The target is a YCII-related domain-containing protein from Calocera, and the binder is a nanobody; both chains are numbered sequentially as shown.

Target sequence: MSSSALPSRTFLIYAPDLPDAAPRRAKVRPAHLAGNTERMDSGIFMLGGALLDEEGKMVGSSIVMRAESIDEVKAYVAQDVYFTDGVWDPEKLIITEFKAAPRAPPS

Starting nanobody: DVQLQASGGGSVQAGGSLRLSCVASQNISISTPMGWYRQVPGSQRERVALIAKGAIYYAGSVEGRFTISRDNAKNSIYLQMNNLKPEDSAVYYCRAFLLGQYWGQGTQVTVSS

The two are predicted to dock like this:
């Protein structure tokens, strides 16, 4: 795949966990992070991280991802270990196109 | 598009058992979570059970009575329903996640007291 330009469209992934997913999340987190290293490094993932509850426990994920289409985002989600191994609740998963608010650069 | 066909419903007395089957029209990877849902008229569909690679989830109302299973060689999932109650009466549907959401025809389960 050419990397001369990143895709111009961006998408939000909001992925709450299944109830009682915490042990599975901990078990597969190294594979999840390793599987996403290139996406983080290249800027395909503009933002990614864990969602936390009031006690700081990880209860989900959120990712802002560049892609050519929503189908490419779905293809990524379909292969992430958090989806395949029952960490993310597939019923509650939301993928929607994202448009960042304009901002002026610092002077 | 993947088509999912649910079958095995019927009428049974309270305390009885039924086994539902869901077959996909094409191969679905073991990596794709699948689930069973049910709906009574006038209500939203509710998730009954979900099976993912290495994980199974049940709604609290059916835990201990229902068992979901998967046979990848037959592109199928099943729902064994034991100790059925009148409140389990519904149309049951199956789903494969992240594929196009096609609910299709379900299979009617009717439990009489």
């Amino acid at each position: 795949m050419s990397s001369s330009a990143l895709p111009s469209r961006t998408f939000l992934i909001y992925a709450p966990d299944l109830p009682d997913a915490a042990p599975r999340r901990a078990k597969v987190r190294p594979a999840h992070l390793a599987g996403n290293t290139e996406r983080m490094d290249s800027g395909i993932f503009m933002l990614g991280g864990a969602l936390l509850d009031e006690e700081g426990k990880m209860v989900g994920s959120s990712i802002v991802m560049r892609a050519e289409s929503i189908d490419e985002v779905k293809a990524y989600v379909a292969q992430d270990v958090y989806f395949t191994d029952g960490v993310w609740d597939p019923e509650k998963l939301i993928i929607t196109e994202f448009k960042a608010a304009p901002r002026a650069p610092p002077s | 598009d993947v088509q999912l066909q649910a079958s095995g419903g019927g009428s049974v007395q309270a305390g009885g058992s039924l086994r539902l089957s869901c077959v996909a029209s094409q191969n679905i990877s073991i990596s794709t979570p699948m689930g069973w849902y049910r709906q009574v008229p006038g209500s939203q569909r509710e998730r009954v059970a979900l099976i993912a690679k290495g994980a199974i989830y049940y709604a609290g109302s059916v835990e201990g009575r229902f068992t979901i299973s998967r046979d990848n060689a037959k592109n199928s999932i099943y729902l064994q329903m034991n100790n059925l109650k009148p409140e389990d009466s519904a149309v049951y549907y199956c789903r494969a996640f992240l594929l196009g959401q096609y609910w299709g025809q379900g299979t009617q389960v009717t439990v009489s007291s």

Every structure and every outcome below was computed, not measured, so real binding could turn out differently in the lab.

## Mutant 1: positions 33, 54, 57 and 99

The first mutant combined P to S at position 33 (CDR1), G to R at 54 and Y to Q at 57 (both CDR2), and L to M at 99 (CDR3). Computed binding went up, and all four swaps were carried forward. G54 had made no steady contact. R54 formed a salt bridge with the target's D85 and hydrogen bonds to its T84, one of them backbone to backbone. M99 now packed on target K74, and S33 kept P33's contact with F83 while adding P90. Y57 had packed on P19, whereas Q57 only grazed L18 and R24. The likeliest help was a positive charge set beside the acidic D85, though the four swaps were not separated.

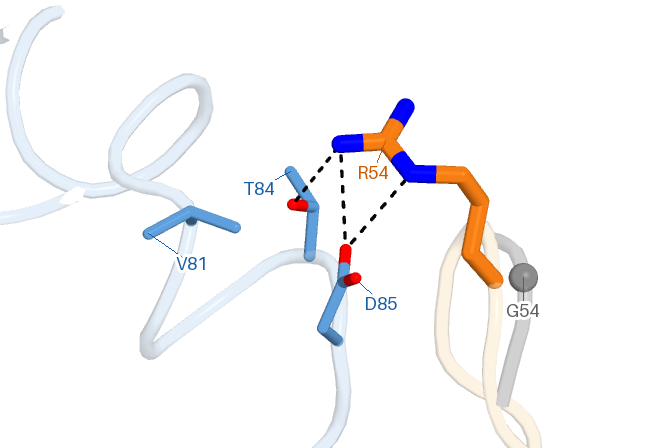
G to R at position 54, with the old side chain in gray, the new one in orange and the target's V81, T84 and D85 in blue. Throughout, dashed lines are the polar contacts of just the one model drawn; the text counts only contacts that most of the models share.

## Mutant 2: positions 50, 57 and 97

Next came L to I at position 50 and Q to R at 57, both in CDR2, with F to V at 97 in CDR3. Computed binding went down sharply, and the incumbent stayed. L50 had packed on the target's L18 and P90, and F97 on P90 and E91. The mutant gave no reliable predicted complex, so its new contacts can't be read. Valine is smaller than phenylalanine and lacks its ring, which may have left P90 poorly covered, but any of the three swaps could be to blame.

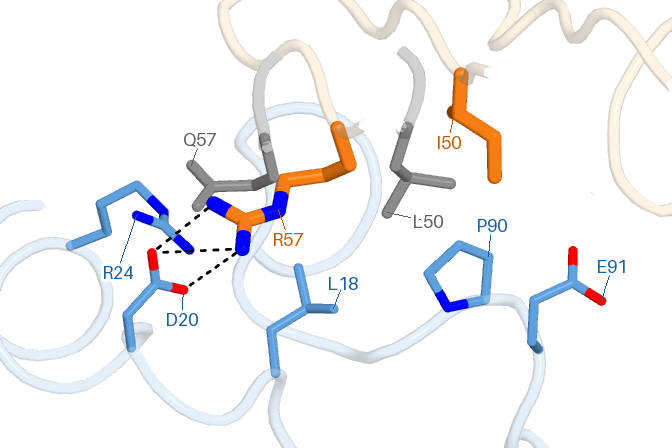
Q to R at position 57 and L to I at position 50, with the target's L18, D20, R24, P90 and E91.

## Mutant 3: positions 32, 33, 50 and 52

This mutant carried T to V at position 32 and S to I at 33 in CDR1, plus L to I at 50 and A to S at 52 in CDR2. The modelled interaction got much weaker, and none of the swaps was kept. In the incumbent, S33 packed on the target's F83 and P90, L50 on L18 and P90, while T32 and A52 made only marginal contacts. Again the model could not place the complex with confidence. Isoleucine is much bulkier than serine and may have crowded the space at position 33, but the mutant doesn't isolate that effect.

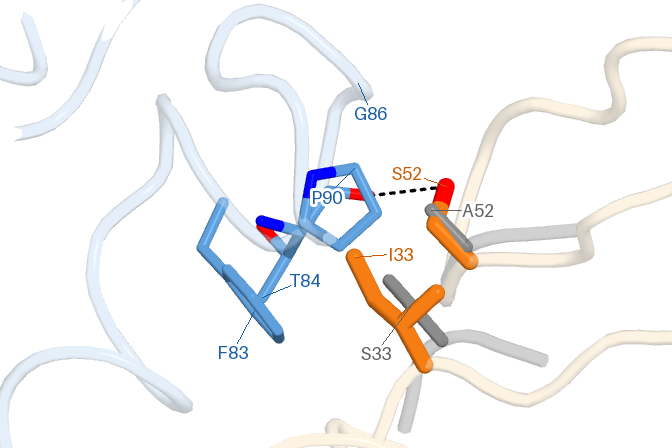
S to I at position 33 and A to S at position 52, with the target's F83, T84, G86 and P90.

## Mutant 4: position 52

A single swap followed, A to L at position 52 in CDR2. Computed binding went up, and L52 joined the incumbent. A52 had only skimmed the target's F83, T84 and G86, but L52 packed firmly on F83. With nothing else changed, the gain belongs to this swap, probably because a larger greasy side chain covers more of an aromatic one.

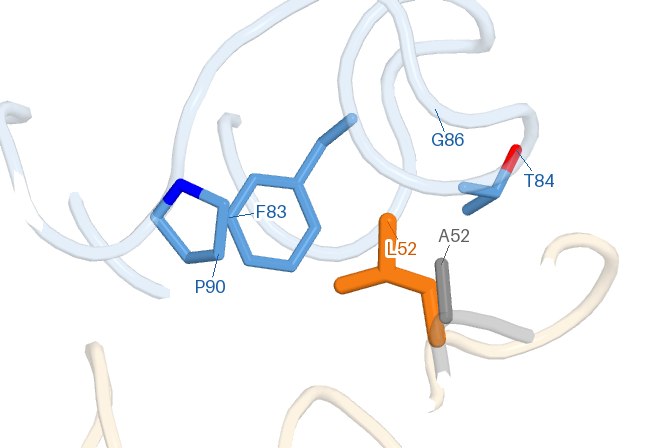
A to L at position 52, with the target's F83, T84, G86 and P90.

## Mutant 5: positions 52, 57 and 97

Here L went to D at position 52, Q to V at 57 and F to I at 97. Predicted binding fell a long way, and the incumbent was unchanged. The swaps touched L52's packing on the target's F83 and F97's on P90 and E91; Q57 had little to lose. No trustworthy pose emerged. A charged aspartate is a poor stand-in for leucine against F83, which may have contributed, though the trio can't be pulled apart.

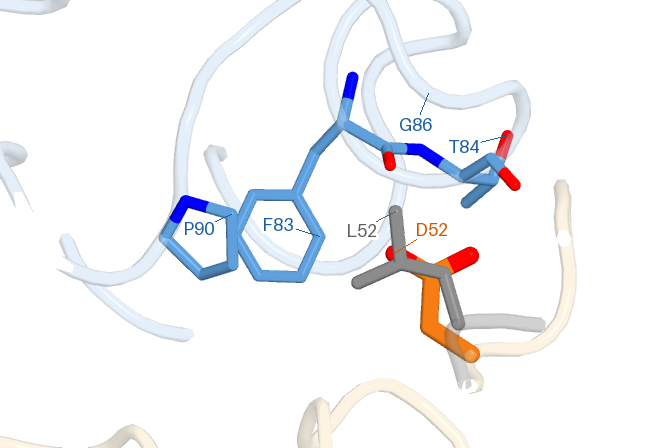
L to D at position 52, with the target's F83, T84, G86 and P90.

## Mutant 6: position 33

This mutant had one swap, S to D at position 33 in CDR1. It cost a great deal of computed binding and was dropped. S33 had packed on the target's F83; with D33 the predicted complex was no longer dependable. Since this was the only change, the loss is its own. The probable reason is that a negative charge gains nothing from a hydrophobic ring and pays to leave water.

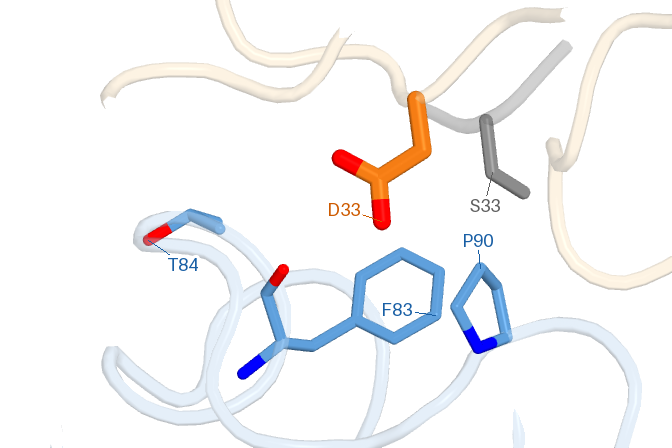
S to D at position 33, with the target's F83, T84 and P90.

## Mutant 7: position 99

M went to L at position 99 in CDR3, again alone. The modelled interaction got weaker, and M99 was retained. M99 had packed on the target's K74. L99 found no lasting contact, and neighboring L98 let go of K74 too. Methionine's longer, more flexible chain may simply reach the lysine more readily.

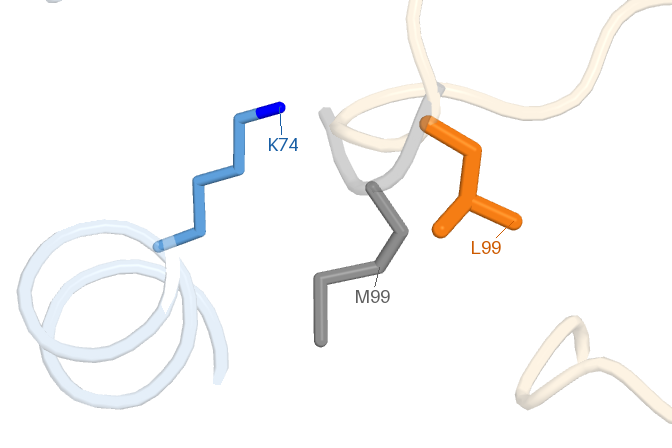
M to L at position 99, with the target's K74.

## Mutant 8: positions 52, 54, 97 and 98

Four swaps were combined: L to I at position 52, R to I at 54, F to Y at 97 and L to N at 98. Computed binding dropped steeply, and the incumbent held. I54 lost everything R54 had made with the target's T84 and D85, although K53 picked up a salt bridge with D85. N98 merely brushed A78, where L98 had packed on K74, V77, A78 and F83. I52 moved from F83 to G86 and P90, while Y97 still packed on P90, exchanging E91 for F83. An uncharged isoleucine cannot pair with D85, a plausible part of a loss that four swaps share.

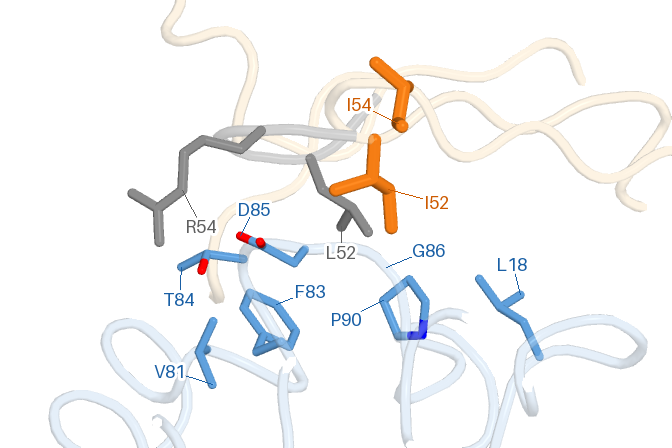
L to I at position 52 and R to I at position 54, with the target's L18, V81, F83, T84, D85, G86 and P90.

## Mutant 9: positions 52, 54 and 98

L to I at position 52 returned, now with R to K at 54 and L to M at 98. Predicted binding again fell far, and nothing was carried forward. K54 kept the salt bridge with the target's D85 and the backbone-to-backbone hydrogen bond with T84, but lost R54's other hydrogen bond and its packing on T84. I52 left F83 for T84 and P90. M98 lost all of L98's steady contacts, even as R95 gained a salt bridge with E91. With the charge at 54 preserved, the emptied contact at 98 looks the more serious loss, though this remains an inference.

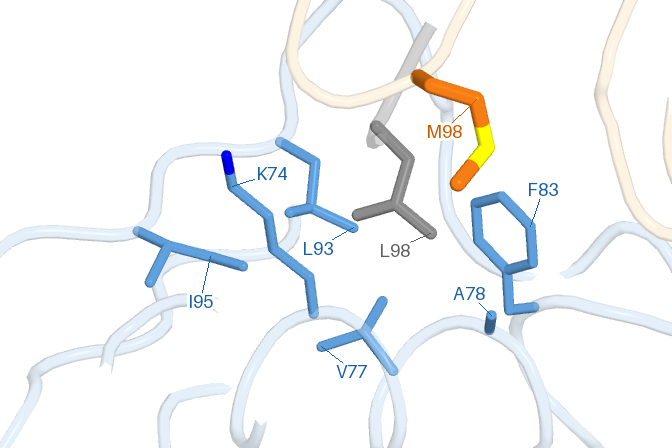
L to M at position 98, with the target's K74, V77, A78, F83, L93 and I95.

## Mutant 10: position 53

K went to P at position 53 in CDR2. Computed binding was essentially unchanged, so the incumbent kept its lysine. K53 had packed on the target's T84; P53 touched both F83 and T84. Elsewhere T32 settled on F83, L52 added P90, and R95 formed a salt bridge with E91. These extra contacts did not register as a predicted gain, and the contacts alone don't say why.

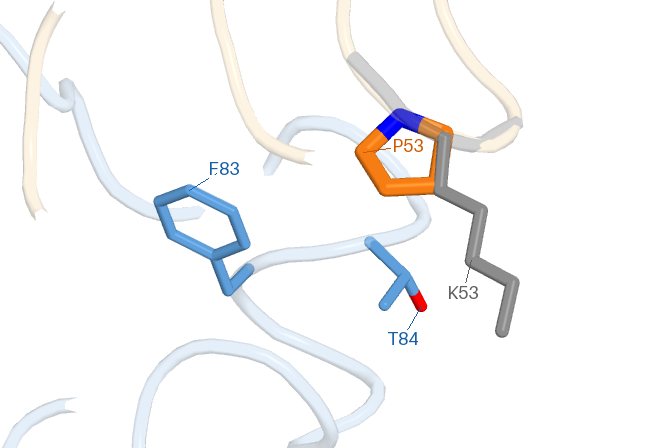
K to P at position 53, with the target's F83 and T84.

## Mutant 11: positions 55, 95 and 97

The swaps were A to Q at position 55 in CDR2, with R to H at 95 and F to T at 97 in CDR3. The modelled interaction became far weaker, and all three were discarded. A55 had packed on the target's D85, F97 on P90 and E91, and R95 had lain near E91 without a firm contact. The mutant's pose was too uncertain to interpret. Threonine offers much less hydrophobic surface than phenylalanine, one possible cause among three.

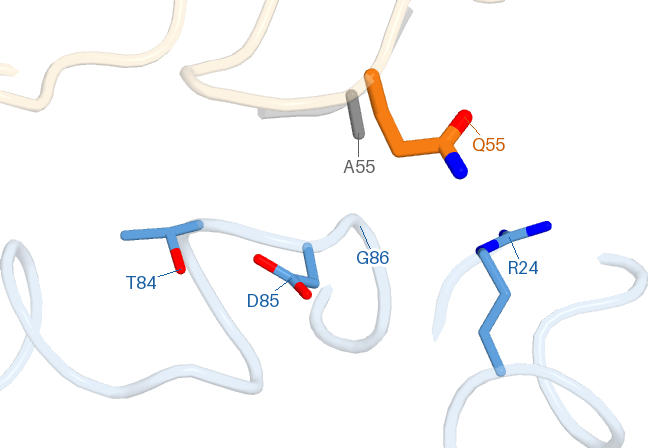
A to Q at position 55, with the target's R24, T84, D85 and G86.

## Mutant 12: positions 32, 50, 57 and 95

This one joined T to V at position 32, L to R at 50, Q to D at 57 and R to L at 95. Computed binding went down heavily, and the incumbent survived intact. L50's packing on the target's L18 and P90 was the main established contact at stake; the other three residues had touched the target only lightly. No credible complex was predicted. Placing a charged arginine where leucine met two hydrophobic residues is a reasonable suspect, but not an isolated one.

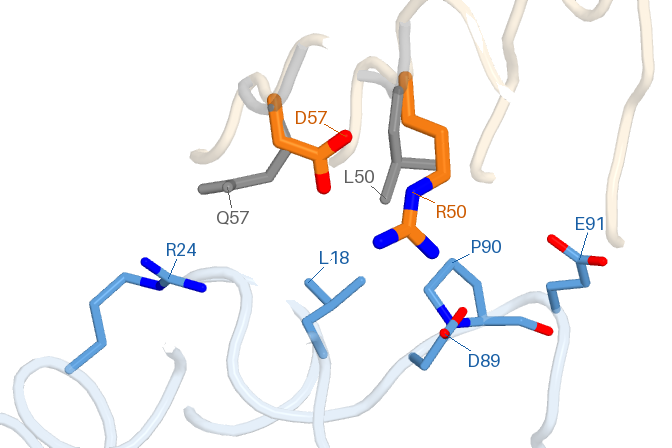
L to R at position 50 and Q to D at position 57, with the target's L18, R24, D89, P90 and E91.

## Mutant 13: positions 33, 52, 57 and 99

S went to P at position 33, L to A at 52, Q to Y at 57 and M to L at 99. Predicted binding went down, and the incumbent stayed. P33 held on to the target's F83, Y57 packed on L18 and P19, and this time L99 did reach K74. But A52 lost L52's packing on F83, and R54 lost its hydrogen bonds to T84. Alanine's small side chain probably left F83 less covered, in keeping with the earlier single swap at 52.

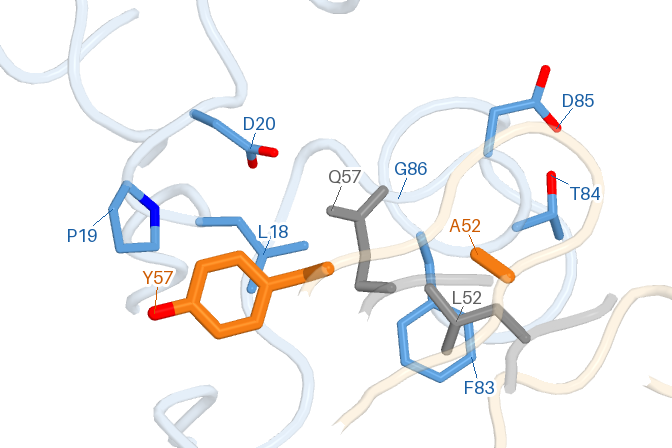
L to A at position 52 and Q to Y at position 57, with the target's L18, P19, D20, F83, T84, D85 and G86.

## Mutant 14: positions 32, 33, 52 and 53

The set was T to V at position 32, S to P at 33, L to N at 52 and K to R at 53. The modelled interaction got weaker, and none was adopted. R53 gained hydrogen bonds to the target's T84 and a salt bridge with D85, but R54 gave up its own contacts with T84. P33 packed on F83 and P90, V32 on nothing steadily, and N52 exchanged F83 for G86. Polar asparagine is a weaker partner than leucine for F83, though the whole pose also shifted, which blurs any single explanation.

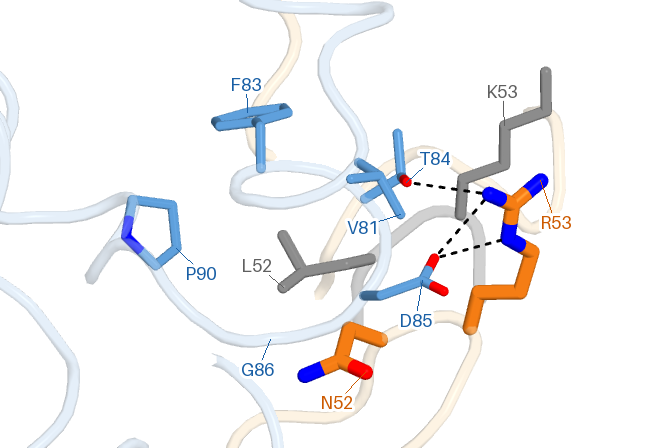
L to N at position 52 and K to R at position 53, with the target's V81, F83, T84, D85, G86 and P90.

## Mutant 15: positions 32, 33 and 53

T to V at position 32 and S to A at 33 were joined by K to P at 53. Computed binding went up, and all three swaps entered the incumbent. V32 packed on the target's F83, which T32 had only grazed. A33 kept F83 and added P90, while P53 stayed on T84. The proline alone had been neutral, so the gain probably owes something to the less polar CDR1 pair, or to the combination.

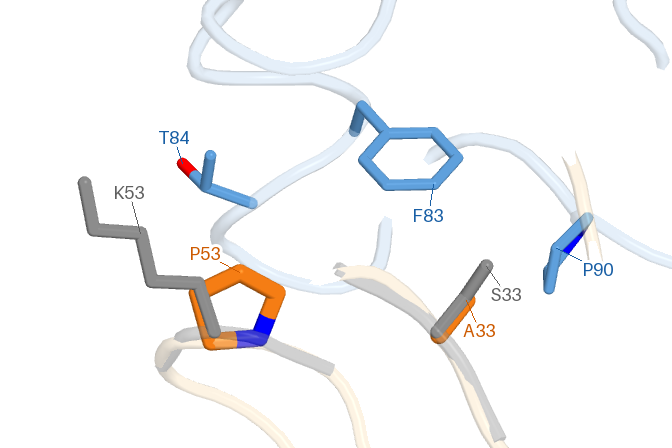
S to A at position 33 and K to P at position 53, with the target's F83, T84 and P90.

## Mutant 16: positions 52, 55, 95 and 98

L went to I at position 52, A to P at 55, R to G at 95 and L to R at 98. Computed binding collapsed, and the incumbent was untouched. L52 had packed on the target's F83 and P90, A55 on D85, and L98 on K74, V77, A78 and F83. The model offered no dependable arrangement to replace them. R98 would bring a positive charge towards K74, also positive, which may have hurt, but four swaps share the result.

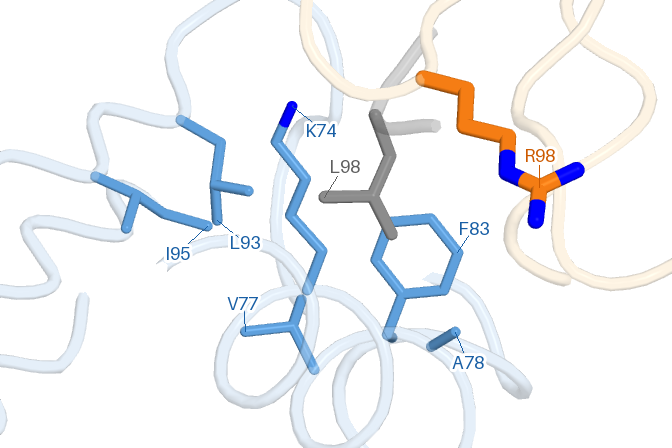
L to R at position 98, with the target's K74, V77, A78, F83, L93 and I95.

## Mutant 17: positions 50, 52, 53 and 97

The swaps were L to M at position 50, L to V at 52, P to G at 53 and F to L at 97. Predicted binding fell drastically, and all four were rejected. They altered packing on the target's L18 and P90 (L50), F83 and P90 (L52), T84 (P53), and P90 and E91 (F97). No clear pose remained. Each new side chain is still nonpolar or, for glycine, absent, so loss of fit seems likelier than a clash of polarity.

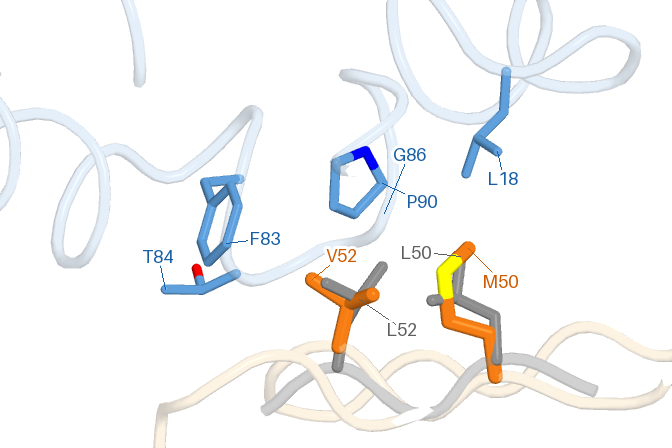
L to V at position 52 and L to M at position 50, with the target's L18, F83, T84, G86 and P90.

## The best design and what the target wants

Mutant 15 finished as the best design, with computed binding far above the starting nanobody's and a confidently predicted interface.

Best design: DVQLQASGGGSVQAGGSLRLSCVASQNISISVAMGWYRQVPGSQRERVALILPRAIQYAGSVEGRFTISRDNAKNSIYLQMNNLKPEDSAVYYCRAFLMGQYWGQGTQVTVSS

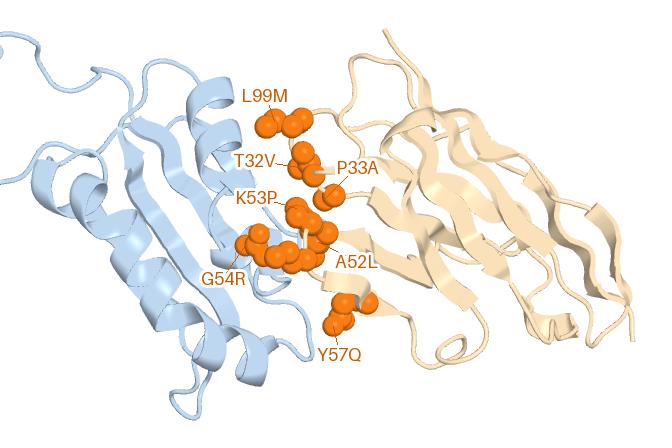
The whole final complex, with the target in pale blue, the binder in pale orange and the side chains that differ from the start as orange spheres.

The predictions favor a hydrophobic surface over the target's F83 and P90, flanked by charges that match its acidic residues. Position 52 has the clearest support: leucine beat alanine in a direct comparison, and no mutant that replaced it did well. Position 33 favors something small and uncharged. Alanine was in the best design, and aspartate on its own was strongly disfavored.

At 54, arginine suits D85 and T84, though its benefit was never isolated. At 99, methionine was preferred to leucine in a direct test. Leucines at 50 and 98 and phenylalanine at 97 look worth keeping: every mutant that changed them was predicted to be far worse, but always alongside other swaps. Position 53 tolerates lysine or proline. Valine at 32 appeared in both good and poor combinations, so its own effect is open. The framework residues Y37, which contacts E91, and R47, which forms salt bridges with D89 and E91, were never varied.

What the predictions advise against most clearly is a negative charge at 33 or a shrunken side chain at 52. More tentatively, they also disfavor polar or charged replacements at 50 and 98, and loss of the positive charge at 54.